# A helical minibinder against a SnoaL-like domain-containing protein

The target is a SnoaL-like domain-containing protein, and the starting design is a minibinder of 63 residues with two helices. All structures and binding changes here come from a computational model that assesses predicted interfaces, and none is measured.

Target sequence: MDPKAEAEDIHQRREGKTSKSTAANNKAIVLEAIETLFNKRDYAAAERFWSPNYIQHSAHIAPGRDGLFGLVKSPPDTLNYEHDMIVAEGNLVIVHGRFSGSGAPTSWIAADILVMEEGVLAEHWDDTQDEATSVQSKSGNPMFGSSFPG

Starting binder: SDEEEKELAIKMMEYIMEDKKRKAEKFEKENPGNPEAVKKEKKYMEKFVKKIQILIDAVKSSS

The predicted pose of the binder on its target:
């Protein structure tokens, strides 16, 4: 038997279903990657979370790890990210959160789709919207958390 | 549960697709004098939505 397959079989027996244990681990990796890059801005530490072949589909970010890290270096040091929803299925992680402190007049509500490969972030799509105030909101519900901004 | 996570993943991806479509429609309304820019924006949105649908289909078939 292939040693790698045997090791994965052992892990499955210990932690129950493979998909649940992998999904939980992938969520934790994504949250730590985001914290390290966006909140701590520790670029050396952050590098290991992203694939060297990282594929970017965002219209706002240049290609590869360098494009992403370069984007994060531009805002003031008040940039902060917080998530409110995160889900994992297979090798996908989808996270919903808020970027604040960029120097822009409004925070951005972001939804990010990440493909995980071998425990690192390999491919990314995003969607961002300006955070609506209570006056701007048609639904009457905040886009993030339990309160409107302001 | 696995079923609840799968269902939420699909809903979040559907939310993203619908907002991308809405943004492309908004771009068209805001740029009536630039049909080439509108065509490029719509093509980008269509490629994006197509890829997300593939991911949704993969999630639906993964059990």
């Amino acid at each position: 038997m292939d040693p790698k397959a045997e090791a994965e079989d052992i892990h499955q027996r210990r932690e129950g279903k493979t998909s649940k244990s992998t999904a939980a681990n992938n969520k934790a990796i994504v949250l730590e990657a985001i914290e390290t890059l966006f909140n701590k801005r520790d670029y050396a530490a952050a590098e290991r979370f992203w694939s060297p072949n990282y594929i970017q589909h965002s219209a706002h970010i240049a290609p590869g790890r360098d494009g992403l890290f370069g984007l994060v270096k531009s805002p003031p040091d008040t940039l902060n990210y917080e998530h409110d929803m995160i889900v994992a299925e297979g090798n996908l992680v989808i996270v919903h959160g808020r970027f604040s402190g960029s120097g822009a007049p409004t925070s951005w509500i972001a939804a990010d789709i990440l493909v995980m490969e071998e425990g690192v972030l390999a491919e990314h799509w995003d969607d961002t919207q300006d955070e609506a105030t209570s006056v701007q909101s048609k639904s009457g519900n905040p886009m993030f958390g339990s309160s409107f901004p302001g | 549960s696995d079923e609840e996570e799968k269902e939420l993943a699909i809903k979040m991806m559907e939310y993203i697709m619908e907002d991308k479509k809405r943004k492309a429609e908004k771009f068209e309304k805001e740029n009536p004098g630039n049909p080439e820019a509108v065509k490029k924006e719509k093509k980008y949105m269509e490629k994006f939505v197509k890829k997300i649908q593939i991911l949704i289909d993969a999630v639906k078939s993964s059990s």

The helices lie across the target's strands. On helix 1, binder Leu8, Met12, Met13 and Ile16 cover a hydrophobic patch that includes target Val87, Leu92, Ile94 and Ile113. Further along, binder Tyr15, Asp19, Lys20 and Lys23 meet the polar stretch from target Asp126 to Gln129. On helix 2, binder Phe48, Lys51, Ile52 and Leu55 gather around target Trp125, while Tyr44 reaches the loop at target His57.

## The contacts along helix 1

The first design is D2W + K20G. Binder Asp2 only grazes target Lys20 and Glu89. The binder's own Lys20 hydrogen-bonds to the backbone of target Asp126 and rests against Asp127. The predicted result is a large loss of binding relative to the starting design. No reliable pose emerges, so there are no new contacts to read. Glycine removes a contacting side chain and tends to weaken helices, while tryptophan adds bulk at the rim. Either could be responsible, and both are dropped.

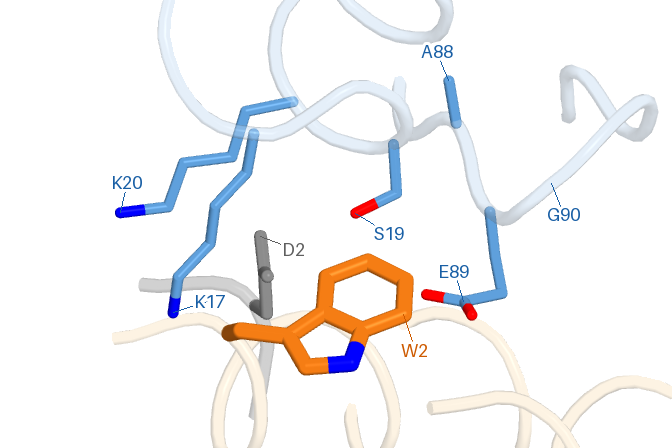
D2W, laid onto the earlier pose near target Lys20 and Glu89, with the old side chain in gray, the new one in orange and target residues in blue. Only one of the repeated predictions is pictured each time, with dashes for its possible hydrogen bonds; only those that persist from model to model count as bonds in the text.

E5I replaces binder Glu5, which forms a salt bridge with target Lys27, leans on Val87 and hydrogen-bonds to the backbone of Ala88. The binder bearing it is predicted to engage the target far less tightly than the starting design does. Again the model finds no convincing placement. Isoleucine has no polar group to offer and is branched close to the backbone, which may suit this partly polar edge poorly.

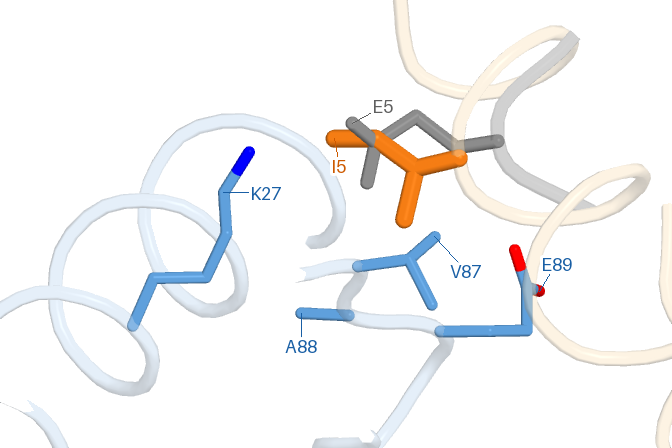
E5I, laid onto the earlier pose beside target Lys27, Val87 and Ala88.

E5D + K20Q shortens the acid that contacts target Lys27, Val87 and Ala88, and removes the charge from the binder lysine beside target Asp126 and Asp127. The pair enhances predicted affinity and becomes the working design. Asp5 keeps only the Val87 contact, so the salt bridge is apparently dispensable. Gln20 gives up the backbone bond to Asp126 and hydrogen-bonds to Asp127. A neutral amide may fit well here, with binder Lys23 already pairing with that acid, but the gain cannot be assigned to either swap alone.

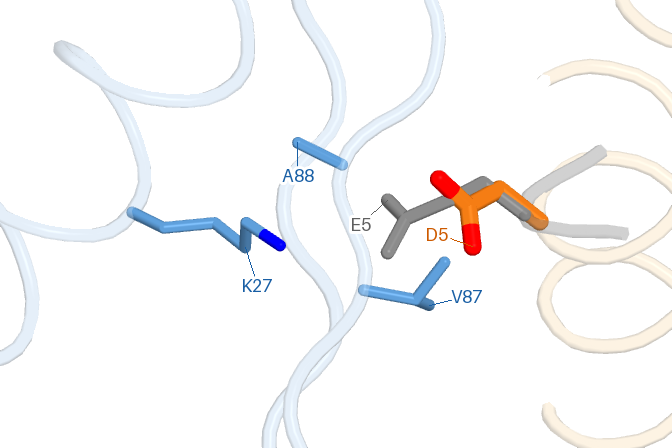
E5D, with target Lys27, Val87 and Ala88.

L8M changes binder Leu8, which sits against target Val87. Modelled binding goes down compared with the working design. Met8 still reaches Val87, but binder Asp5 no longer does. A longer, more flexible chain may shift the local packing, although the contacts give little to go on. Leucine stays.

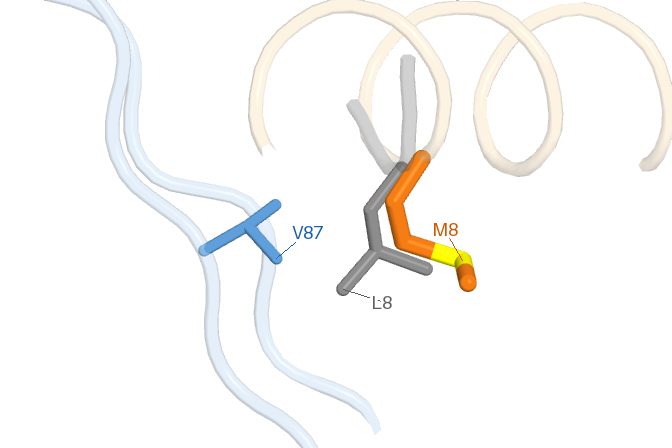
L8M beside target Val87.

## Helix 2 at target Trp125 and the His57 loop

F48R puts a charged side chain in place of binder Phe48, whose ring lies against target Trp125. The computed result is a loss of binding relative to the working design. Arg48 leaves Trp125 and only brushes target His57 and Ala59, and binder Tyr44 loses its hold on both of those residues. A flexible cation seems a poor substitute for a compact, nonpolar ring.

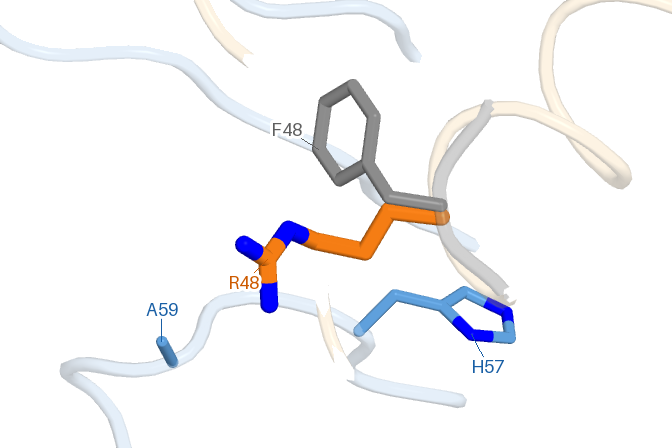
F48R near target His57 and Ala59, with the old binder laid onto the new pose.

F48W offers target Trp125 a larger aromatic partner than the same phenylalanine. This binder is expected to engage the target much less tightly than the working design does. Trp48 still lies against Trp125, so the contacts alone do not explain the drop. The space may be sized for a phenyl ring, and Phe48 stays.

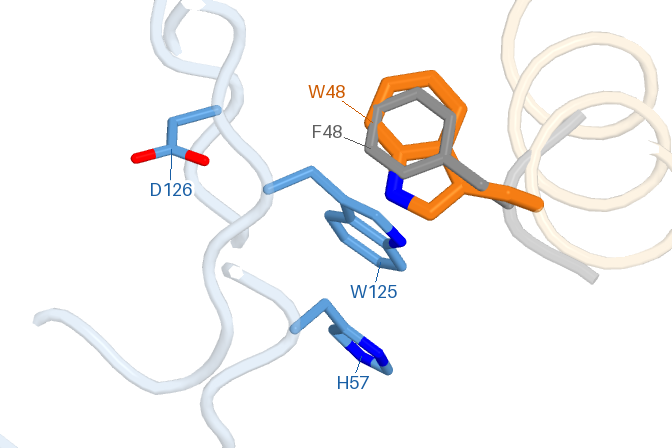
F48W, with target His57, Trp125 and Asp126.

K23F + I52L alters both helices. Binder Lys23 makes a salt bridge with target Asp127 and a hydrogen bond to the Thr128 backbone, while binder Ile52 fits against target Ile113 and Trp125. The combination reduces predicted affinity and is set aside. Phe23 finds no lasting partner, and Leu52 keeps only Ile113. Binder Met13 comes away from Ile113 and binder Leu55 from Leu92 and Trp125, though Phe48 picks up target Asp126. The lost polar anchor and the looser core are both plausible causes, and this design cannot separate them.

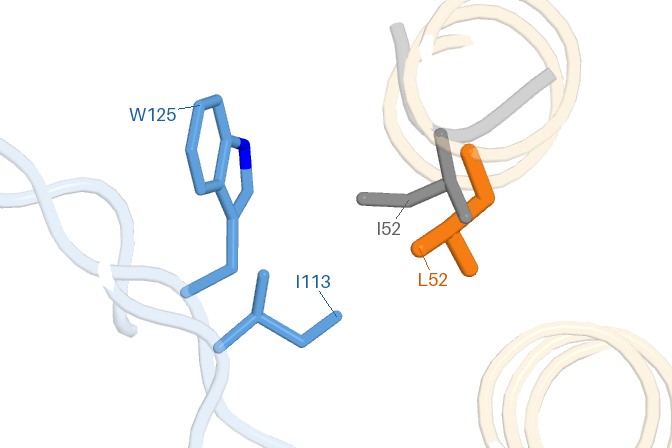
I52L, with target Ile113 and Trp125.

Y44F removes the hydroxyl from binder Tyr44, which hydrogen-bonds to the backbones of target His57 and Ala59 and also rests on Ala59. Predicted binding is about flat against the working design. Phe44 retains the packing on Ala59, which suggests that the hydrogen bonds add little, perhaps because water can satisfy the loop equally well. The working design keeps its tyrosine.

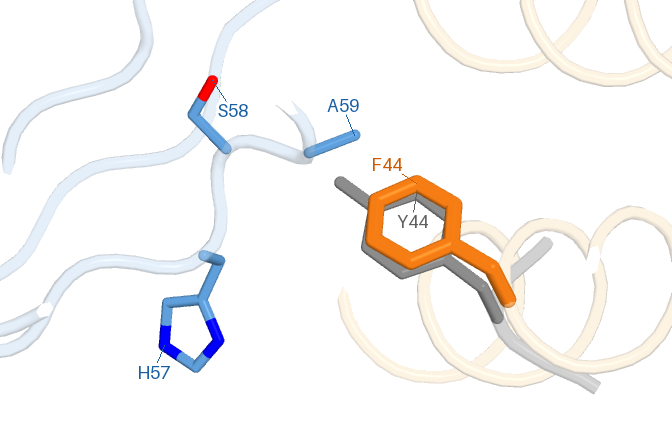
Y44F beside target His57, Ser58 and Ala59.

K51D reverses the charge of binder Lys51, whose chain runs along target Trp125. The model returns a gain in binding over the working design, and the swap is carried forward. Asp51 remains against Trp125 and adds a hydrogen bond to it. A carboxylate can accept a bond from the indole NH, which lysine cannot do, and this is a likely source of the gain.

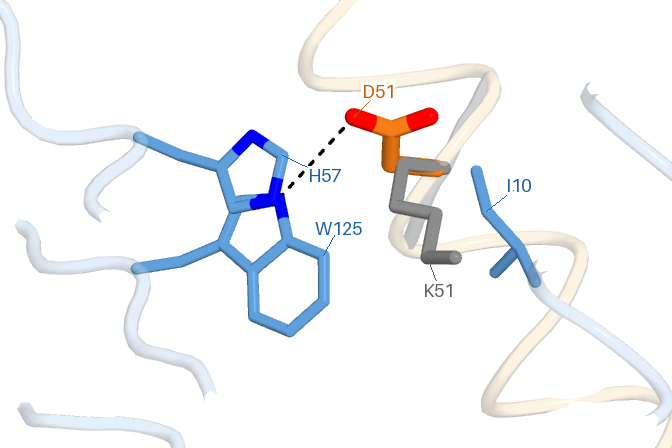
K51D, with target Ile10, His57 and Trp125 and the old binder laid onto the new pose.

## Helix 1 over the target's strands

I16A trims binder Ile16, which contacts target Ala111, Ile113 and Asp127. The resulting binder is predicted to engage the target more tightly than the working design does, and takes its place. Ala16 touches only Asp127. Binder Asp19 also loses a hydrogen bond to target Gln129, and binder Leu55 parts from target Leu92, so the contacts do not account for the gain. Alanine favors helices and may relieve crowding next to Asp127.

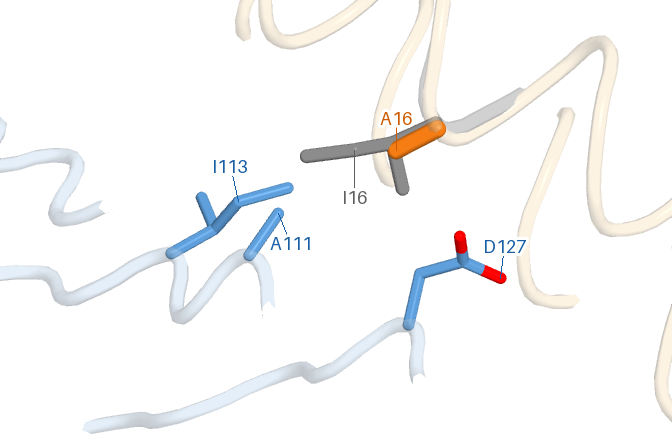
I16A, with target Ala111, Ile113 and Asp127.

L8M is now tried with Asp51 and Ala16 in place, again replacing the leucine against target Val87. The swap is roughly neutral for computed affinity and is not kept. As before, Met8 holds Val87 and binder Asp5 lets go of it, but this time binder Met12 gains a Val87 contact. That may offset the loss, and it suggests that the cost of a swap depends on the surrounding sequence.

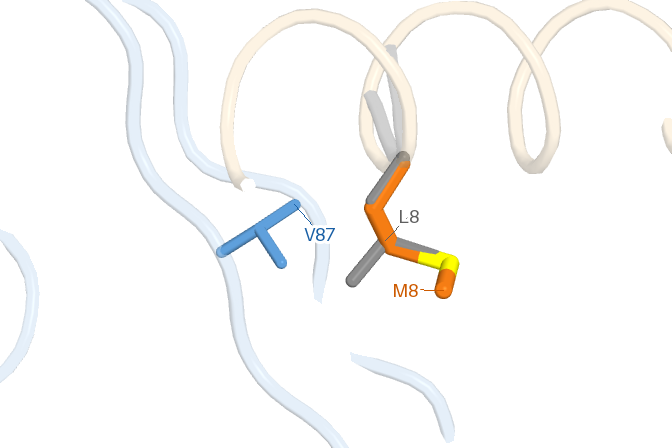
L8M next to target Val87.

## The periphery and the helix 2 face

N34D adds a negative charge at binder Asn34, a loop residue between the helices with no persistent target contact. Modelled binding is about level with the working design. Asp34 also stays clear of the target, which probably explains the indifference, and Asn34 is retained.

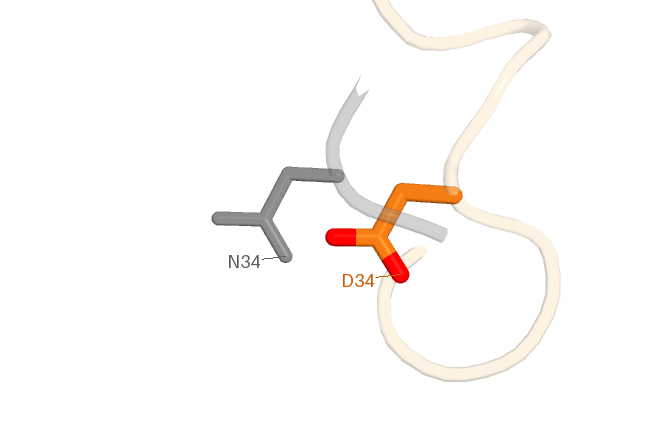
N34D, with no target residue close enough to be drawn.

S61A changes binder Ser61, which lies at the end of helix 2 and has no regular partner on the target. The predicted result is near parity with the working design, so the swap is not adopted. Ala61 makes no lasting contact either. Binder Tyr44 loses its bond to the target His57 backbone, a further sign that this bond may matter little.

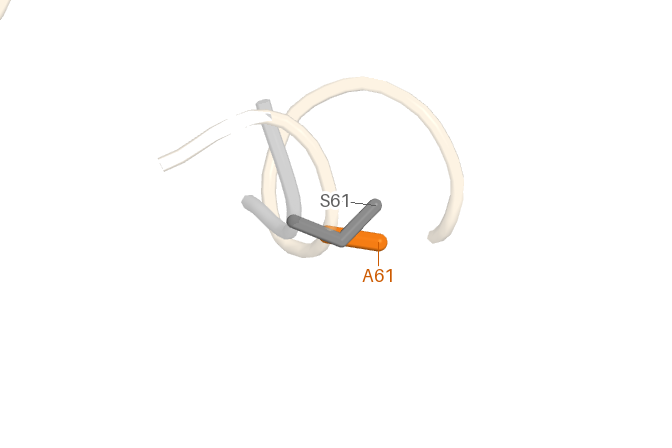
S61A, which has no target residue near enough to show.

F48R returns on the current working design, where binder Phe48 still lies against target Trp125. This binder is predicted to engage the target far less tightly, and the swap is dropped. Arg48 now rests on Trp125 and makes both a salt bridge and a backbone hydrogen bond with target Asp126. Binder Met12 gains target Val95 and binder Leu55 regains Leu92, but binder Ile52 loses Trp125. The new polar bonds may not repay the cost of burying a charge and disturbing the fit around Trp125.

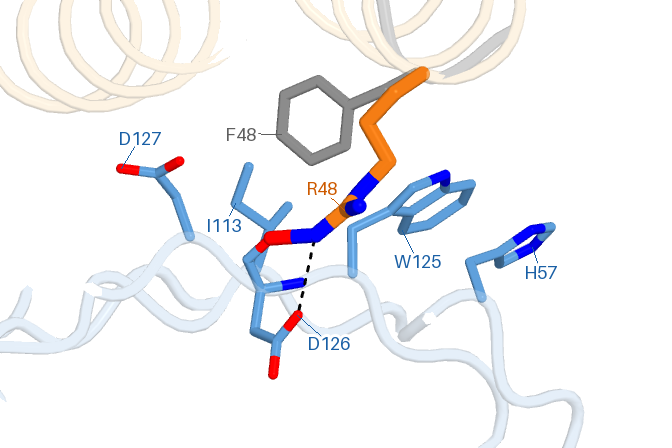
F48R, with target Ile113, Trp125, Asp126 and Asp127.

E14T + E30D changes two glutamates on binder helix 1, neither in steady contact with the target. Together they leave predicted affinity essentially unchanged and are not carried forward. Both new side chains remain off the interface. Binder Leu55 picks up target Leu92 while binder Ser62 loses its hydrogen bond to target Glu89, shifts that appear minor or offsetting.

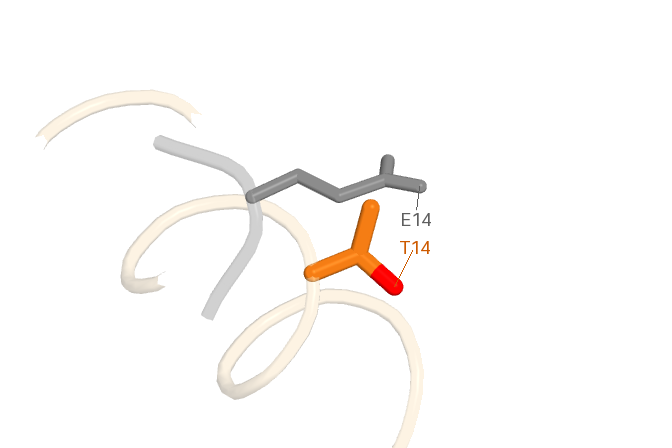
E14T, with no target residue within drawing range.

K47N shortens binder Lys47, which hydrogen-bonds to target His57. Computed binding is about flat against the working design, and the lysine stays. Asn47 has no stable target contact, so this bond to the loop also seems to contribute little.

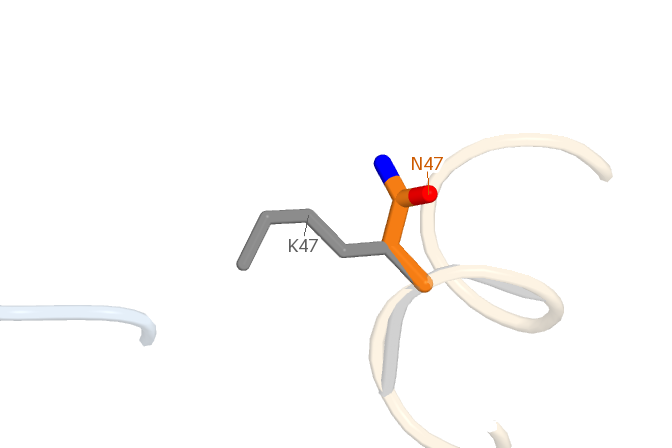
K47N, with the old binder laid onto the new pose and no target residue close enough to appear.

## What the target wants from a binder

The best design overall carries E5D + I16A + K20Q + K51D. It is predicted to bind far better than the starting design, with a confidently modelled interface.

Final binder: SDEEDKELAIKMMEYAMEDQKRKAEKFEKENPGNPEAVKKEKKYMEKFVKDIQILIDAVKSSS

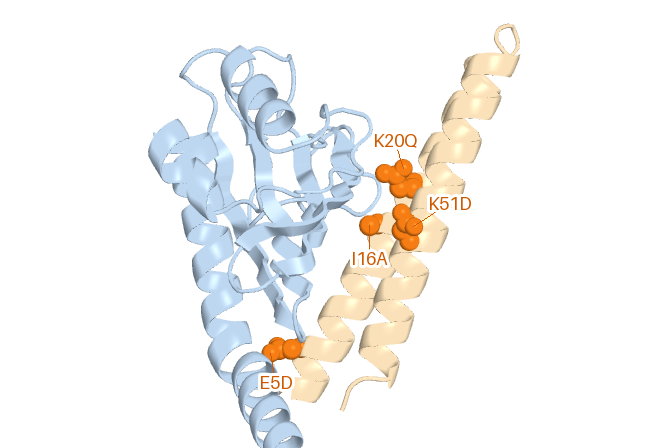
The whole final complex, with the target in pale blue, the binder in pale orange and the side chains that differ from the start as orange spheres.

The predictions favor a closely fitted cluster around target Trp125. Binder position 48 is the most clearly selective, with phenylalanine preferred over both tryptophan and arginine. Position 51 prefers aspartate, a short hydrogen-bond acceptor, to lysine. Binder Ile52 and Leu55 complete the cluster, though neither is varied alone.

Along helix 1, the modelled interface rests on binder Leu8 against target Val87, and on the untested Met12 and Met13 over target Ile94 and its neighbors. Methionine at 8 offers no predicted advantage, and position 16 does better with alanine than with isoleucine. The favored polar residues are an acid at binder position 5, and Gln20 and Lys23 facing target Asp127, although the evidence at 20 and 23 comes only from paired swaps.

The predictions argue against isoleucine at 5, extra bulk or charge at 48, and the combinations D2W + K20G and K23F + I52L. They are largely indifferent to the hydrogen bonds from binder positions 44 and 47 to the target's His57 loop, and to the swaps tried at 14, 30, 34 and 61. On this target, a good fit appears to matter more than a longer list of contacts.